# Fitting a minibinder to an FCP1 homology domain

How does a small helical protein hold on to a surface that mixes greasy side chains with charged ones? Nonpolar groups gain from being covered, but a charge taken out of water needs a partner. That is the problem posed by this site on an FCP1 homology domain-containing protein from diatoms (Bacillariophyta), and the binder facing it has 91 residues.

Target sequence (possibly one domain of the full protein): MSLRATSRDEKLQKRCSAAVQKLVDLKINFLAIDFDQTLVDVHTGGRWKGTTQELVQHMRPLFLRLVPLASQHNIRVAIVTFSRQTERIREVLELSYPDYADVIPIRGCDNTWEYKGSGMRMGKQEHMASVSEELIAKPAMGVTDVRKDTTLLIDDDPRNIRLSLKDGTRAVWFNPMDPERLLDNILLLM

Starting binder: SVEEMVKRVEFNTGDFDGMFIIIEEYLSEVVHNPKASDPIKKALLRLFFIFAEEADEDFKPVTKALKERVESALGDSDDPEVKELMERLLR

Predicted complex (target, then binder):
Amino acid sequence: MSLRATSRDEKLQKRCSAAVQKLVDLKINFLAIDFDQTLVDVHTGGRWKGTTQELVQHMRPLFLRLVPLASQHNIRVAIVTFSRQTERIREVLELSYPDYADVIPIRGCDNTWEYKGSGMRMGKQEHMASVSEELIAKPAMGVTDVRKDTTLLIDDDPRNIRLSLKDGTRAVWFNPMDPERLLDNILLLM
Amino acid sequence: SVEEMVKRVEFNTGDFDGMFIIIEEYLSEVVHNPKASDPIKKALLRLFFIFAEEADEDFKPVTKALKERVESALGDSDDPEVKELMERLLR
Repeated sequence: MSLRATSRDEKLQKRCSAAVQKLVDLKINFLAIDFDQTLVDVHTGGRWKGTTQELVQHMRPLFLRLVPLASQHNIRVAIVTFSRQTERIREVLELSYPDYADVIPIRGCDNTWEYKGSGMRMGKQEHMASVSEELIAKPAMGVTDVRKDTTLLIDDDPRNIRLSLKDGTRAVWFNPMDPERLLDNILLLM
Repeated sequence: SVEEMVKRVEFNTGDFDGMFIIIEEYLSEVVHNPKASDPIKKALLRLFFIFAEEADEDFKPVTKALKERVESALGDSDDPEVKELMERLLR
């Protein structure tokens, strides 16, 4: 065990904890996370041909810390993606988050869900609205009321961020070239 | 440089999603380097005002969110232009 590696892990843990506390203070209770170039550091395009174990190696250390911490503070988490490989993503979650995978919904492009409510359908808005219905219908971790202003989208596509903000959900752009700046950007939320 | 940054904005005037990304990059730089960042603060503020004045109605929510974060991130500066731009921002 290296003292430098241990110190870096402790710094990341503290920064993630501060970001999660900010989310709690803002009453954010639903965190929607994109998959490609966001949760993982590669772009699969819904066409990953390697093993699940190989894909797990692309999980960002940031999200290996942030997701369990958010869940421990009663913030629901879901994966919102244009990927059709949602079964593969489920396997990645089971390996990466064994304590939480069964309470992390996935919404992709695999024809397993349909949103029939009102509102914007573009970007990730339909995905998040569909998850919100599930979270309200099957509450867990004390989360019983999920609204657009308690929902935060993390996505590397600026168009999805613009649409999220226009539709009244909260959003923070994820920079795939500098992942830890997400934590600073969360602290700047008002 | 400031001149290169202005040219990037002028080149991207019709691509406001791209301009948003550039502003986000400079905002992140200010957060990480507050004492060493007067040229970056100036760039951020100039880019923000161009974005706020030129972006269409679809970007008003983005403009509002950016303004709040820029206000939250920026501190005092000795540069007269940064001071002037900050005063404009806070109105």

All structures and binding effects described here are computed, not measured.

One helical stretch of the target presents P158, I161 and L165 among the positively charged R159, R162 and K166. Another presents R181, D184, N185 and L188. Strand residues A171 and W173 and loop residues N175, L189 and M190 complete the site, which the binder meets with its helices 2 and 4.

Each trial edits the best design so far, called the parent sequence, and is compared with it. Edited positions always belong to the binder, and residues numbered above 91 always belong to the target.

## Trial 1: E29->Y

What happens when a glutamate in helix 2 becomes tyrosine?

Prediction: The effect on binding is negative, and the parent sequence stays. E29 forms a salt bridge with the target's R181, whereas the variant cannot be placed on the target with confidence. Tyrosine removes the complementary charge and adds a bulky ring, and either change could be responsible.

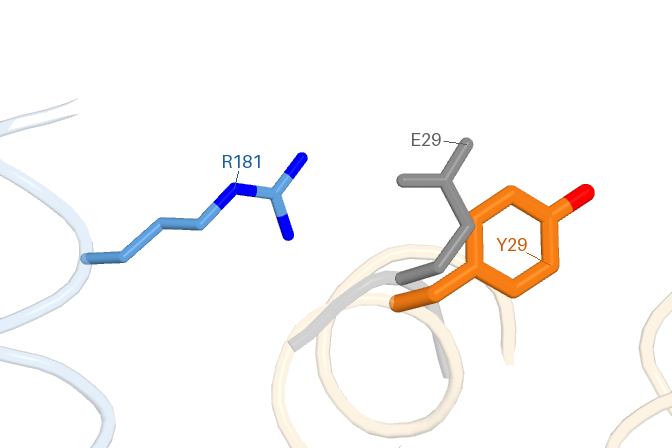
E29->Y beside target R181, with the old side chain in gray, the new one in orange and the target residue in blue. In every panel, a dashed line is a polar contact in that particular model; the description keeps to bonds found in a majority of the models.

## Trial 2: R69->V

How does valine fare in place of an arginine in helix 4?

Prediction: The effect is negative, so the edit is dropped. R69 hydrogen-bonds to the target's N185 and lies against both N185 and L188. The variant has no dependable binding geometry. Valine is short and has no side-chain hydrogen-bond donor, so it probably cannot supply what arginine does.

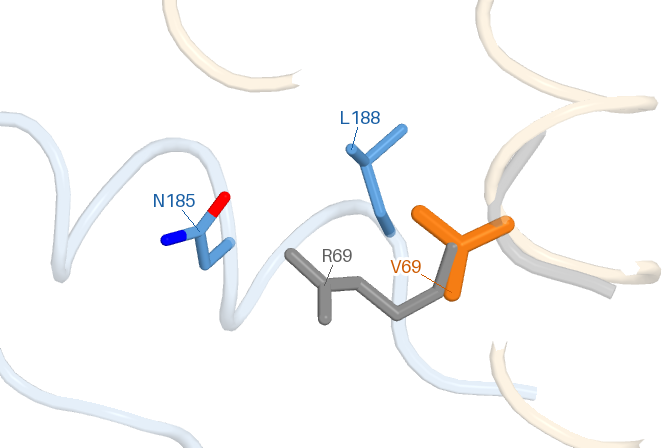
R69->V with target N185 and L188, the variant superimposed on the earlier design's pose.

## Trial 3: R69->Y

What does tyrosine do at the same position?

Prediction: This effect is also negative, and R69 remains. Tyrosine is large and can donate a hydrogen bond, yet the variant's placement is again uncertain. Taken together, the two replacements suggest that the surface around the target's N185 and L188 suits arginine's combination of a flexible chain and a charged, hydrogen-bonding tip.

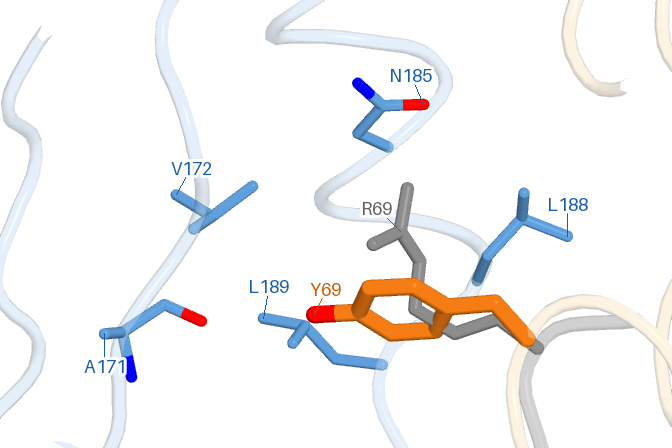
R69->Y among target A171, V172, N185, L188 and L189.

## Trial 4: H32->Q

What follows from exchanging a histidine in helix 2 for glutamine?

Prediction: The effect is neutral, and the parent sequence is retained. H32 rests against the target's R181 and hydrogen-bonds to D184. Q32 keeps the R181 contact but not the hydrogen bond, and the binder's E29 also loses its salt bridge to R181.

These polar links appear dispensable here, perhaps because water can replace them. This also cautions against blaming trial 1 on the salt bridge alone.

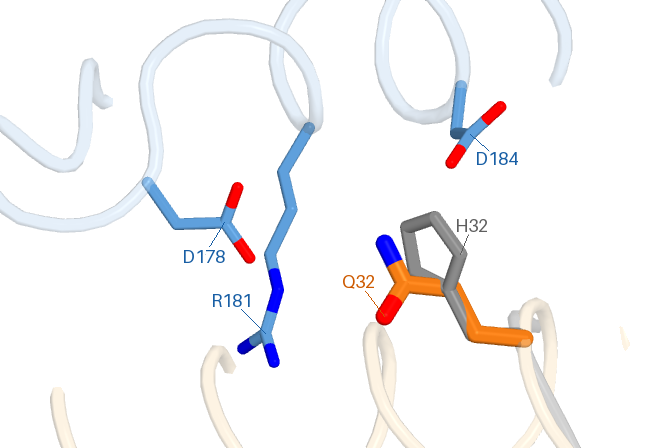
H32->Q near target D178, R181 and D184.

## Trial 5: D17->P + A65->V

What is the result of placing proline in helix 2 and valine in helix 4?

Prediction: The pair has a negative effect and is discarded. In the parent sequence, D17 touches the target's P158 and forms a salt bridge with R162, while A65 meets L165. No reliable arrangement emerges for the variant. Proline removes the charge and can disrupt a helix, and β-branched valine suits helices less well than alanine. The trial cannot separate these possible costs.

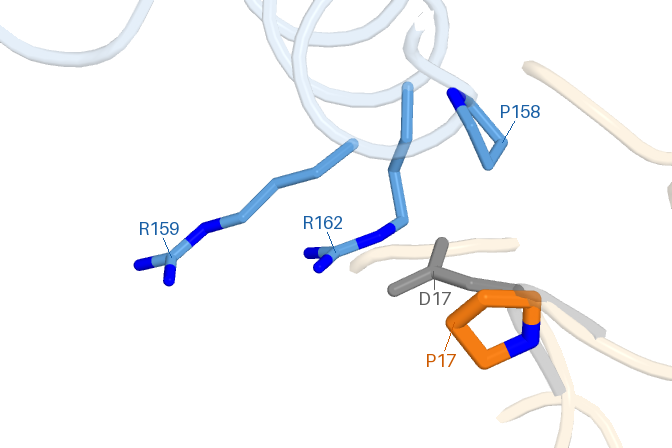
D17->P with target P158, R159 and R162, the variant superimposed on the earlier design's pose.

## Trial 6: D17->G + F20->Y

How do glycine and tyrosine fare together in helix 2?

Prediction: Their joint effect is negative, and neither is kept. F20 sits against the target's P158, I161 and W173, a nonpolar patch well suited to a phenyl ring. Tyrosine would bring a hydroxyl into that patch, while glycine at 17 removes the partner of the target's R162. Either might explain why the modelled complex becomes uncertain.

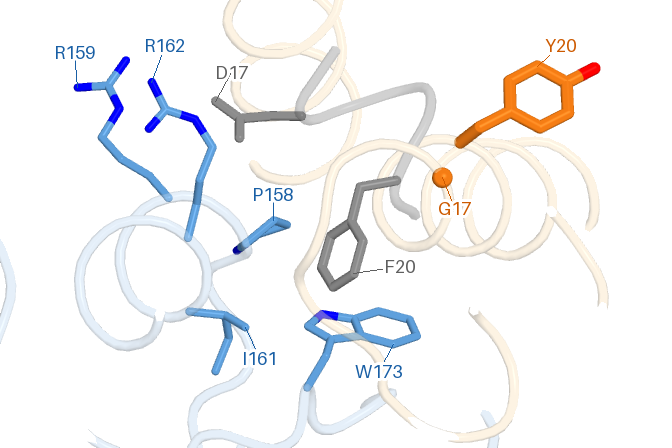
D17->G + F20->Y with target P158, R159, I161, R162 and W173.

## Trial 7: L27->M

What does methionine do in place of a leucine in helix 2?

Prediction: The effect is negative, so L27 stays. This leucine contacts the target's L188, and the methionine variant finds no trustworthy placement. Both side chains are nonpolar and similar in size, so the known contact does not explain the result. Leucine's branched, less flexible shape may fit better, either against the target or within the binder.

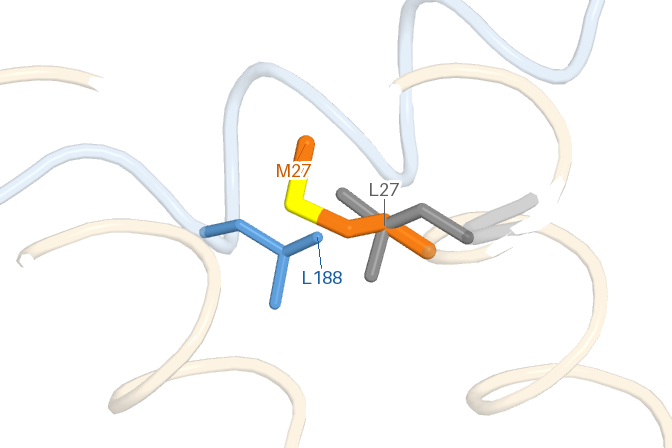
L27->M beside target L188.

## Trial 8: F20->N + F59->W

What happens when one phenylalanine becomes asparagine and another becomes tryptophan?

Prediction: A negative effect results, and the parent sequence is unchanged. Asparagine puts a small polar amide where F20 covers the target's P158, I161 and W173. Tryptophan enlarges the ring at position 59 in helix 4, where F59 lies against the target's R162. Lost nonpolar coverage and crowding are both plausible causes, but the variant's position is too uncertain to tell.

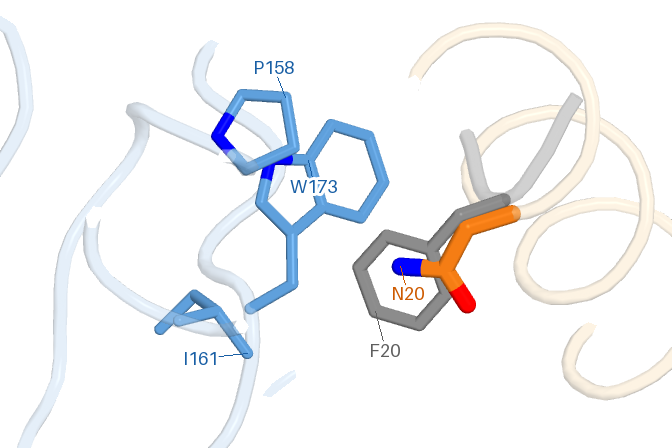
F20->N facing target P158, I161 and W173.

## Trial 9: F59->Q + P61->W

How does helix 4 respond to glutamine and tryptophan at these nearby positions?

Prediction: The combined effect is negative, and both edits are set aside. F59 offers an aromatic face to the target's R162, and compact P61 fits against L165 and K166. The variant gives no convincing complex. Glutamine gives up the ring, while tryptophan adds bulk and removes proline's backbone constraint. Neither edit can be singled out.

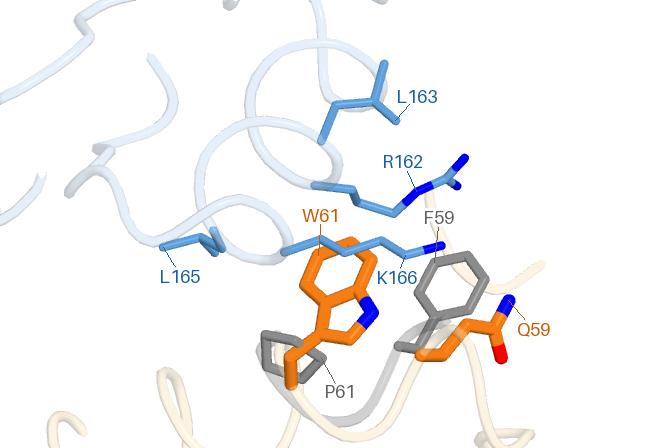
F59->Q + P61->W with target R162, L163, L165 and K166.

## Trial 10: S28->G

What comes of replacing a serine in helix 2 with glycine?

Prediction: The effect is positive, and this variant becomes the parent sequence. S28 sits against the target's R181, whereas G28 only grazes it. No new contact accounts for the gain, and glycine usually makes a helix less stable. One possibility is that removing the side chain gives the long arginine more room or spares a hydroxyl from being poorly buried.

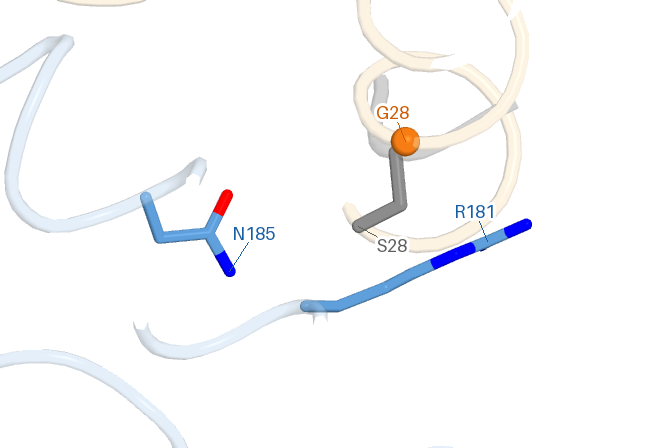
S28->G near target R181 and N185.

## Trial 11: F59->L

How does leucine compare with phenylalanine at this helix 4 position?

Prediction: The effect is negative, so the parent sequence keeps F59. L59 still touches the target's R162, but elsewhere the binder's P61 loses contact with L165 and E29 loses its salt bridge to R181. These changes suggest that the binder sits differently.

A phenyl ring can make a cation–π interaction with arginine, which leucine cannot. The unfavorable tryptophan and glutamine variants are compatible with a preference for a ring of this size, although both carry second edits.

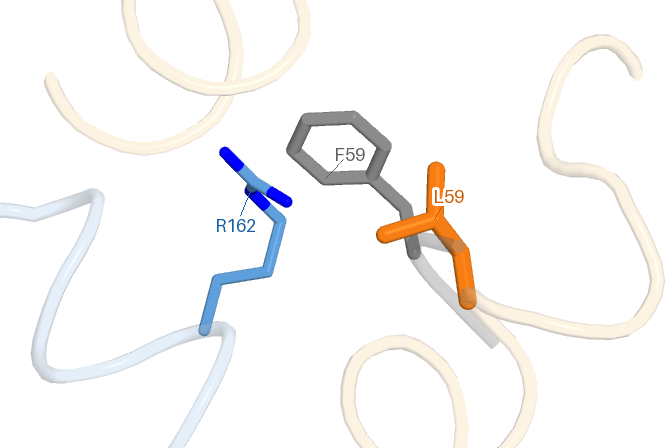
F59->L beside target R162.

## Trial 12: A65->H

What happens when an alanine in helix 4 becomes histidine?

Prediction: The positive effect is large, and H65 joins G28 in the parent sequence. Both alanine and histidine contact the target's L165. On helix 2, the binder's D17 also gains a contact with the target's R159.

Histidine's flat ring may cover more of L165 than a methyl group can, while its nitrogens remain compatible with water. That is an inference, since the contacts alone do not explain a gain of this size.

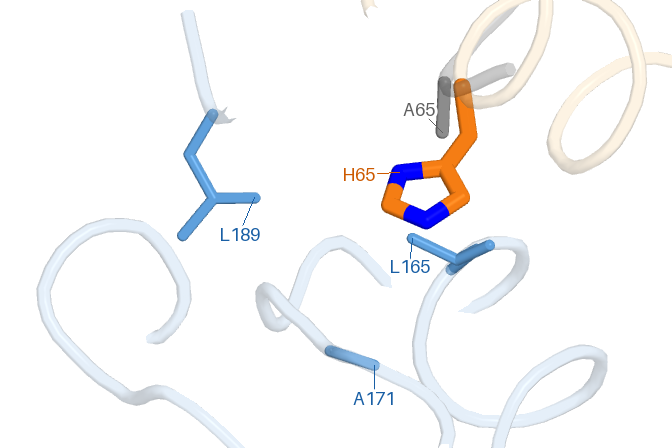
A65->H with target L165, A171 and L189.

## Trial 13: A36->K

What does lysine do in place of an alanine in a binder loop?

Prediction: The effect is essentially nil, and the edit is not adopted. Neither A36 nor K36 makes a lasting contact with the target. The added charge probably remains in water, where it has little influence on the interface.

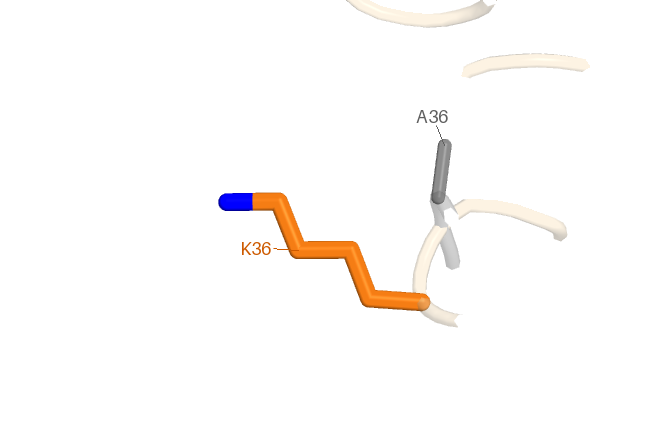
A36->K, with no target residue close enough to be drawn.

## Trial 14: H32->A + S72->V

What follows from pairing alanine in helix 2 with valine in helix 4?

Prediction: Together they have a positive effect, and both enter the parent sequence. H32 rests against the target's R181, while A32 makes only glancing contact. S72 merely brushes the target's L188 and M190, whereas V72 settles against L188.

Valine's methyl groups suit a leucine surface better than a hydroxyl does, and trial 4 suggests that histidine is not required at 32. Still, neither edit is tested alone, so the gain belongs to the pair.

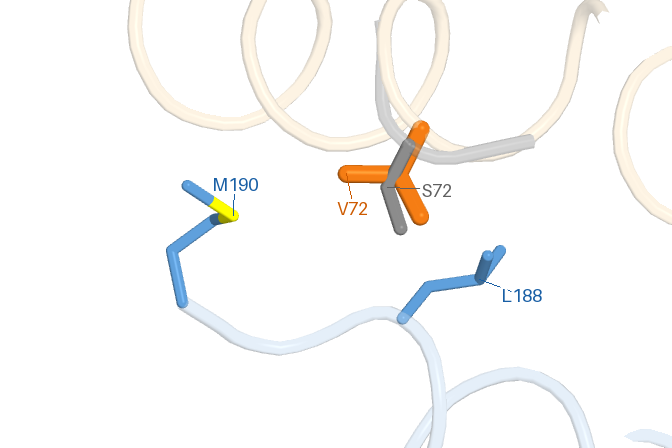
S72->V beside target L188 and M190.

## Trial 15: V62->L

How does leucine fare in place of a valine in helix 4?

Prediction: The effect is negative, and V62 is retained. Both side chains contact the target's R162. With leucine, however, the binder's F20 loses contact with I161, and its D58 loses a salt bridge to K166. The longer side chain may act as a wedge, keeping its own contact while easing other residues away from the target.

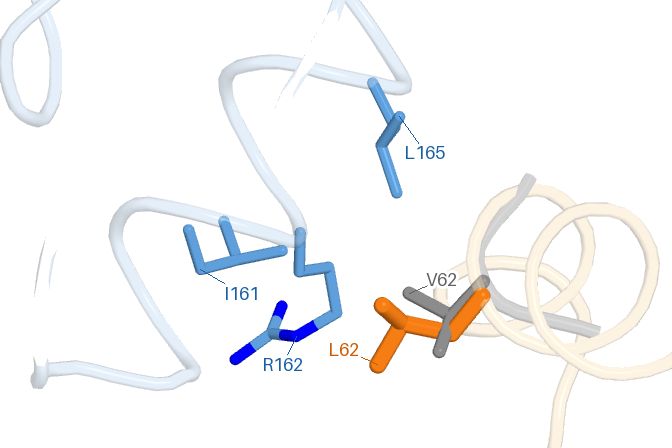
V62->L with target I161, R162 and L165.

## The resulting design

The best design overall comes from trial 14 and carries S28->G + H32->A + A65->H + S72->V. Its predicted binding is far better than that of the starting binder, and its interface is modelled with confidence.

Final binder: SVEEMVKRVEFNTGDFDGMFIIIEEYLGEVVANPKASDPIKKALLRLFFIFAEEADEDFKPVTKHLKERVEVALGDSDDPEVKELMERLLR

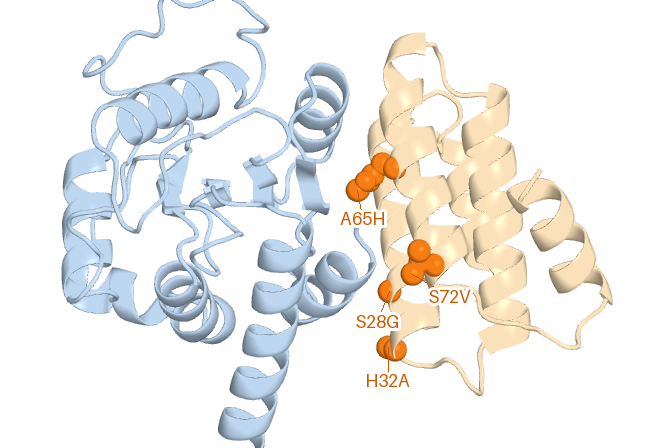
The whole final complex, with the target in pale blue, the binder in pale orange and the side chains that differ from the start as orange spheres.

## What this target wants from a binder

The predictions favor close-fitting cover for the target's nonpolar surfaces. On helix 2, binder F20 and I21 cover P158 and W173, with F20 also reaching I161 and E24 lying against W173. The target's L188 is surrounded by binder L27, V31, R69, V72 and A73. At L165, binder P61 is joined by H65, the edit with the largest predicted gain.

The target's positive charges are met by acidic binder residues: D17 pairs with R162, D58 with K166 and E29 with R181, though that last bridge can be lost without a predicted penalty. Beside R162, the predictions favor phenylalanine at 59 and compact valine at 62. Near N185 they favor arginine at 69. Near R181 they favor glycine at 28 and, in combination with V72, alanine at 32.

The edits to avoid on these predictions are tyrosine at 29, valine or tyrosine at 69, and even the seemingly mild exchanges L27->M, F59->L and V62->L. Replacing D17, F20 or P61 also looks risky, although that evidence comes only from paired edits.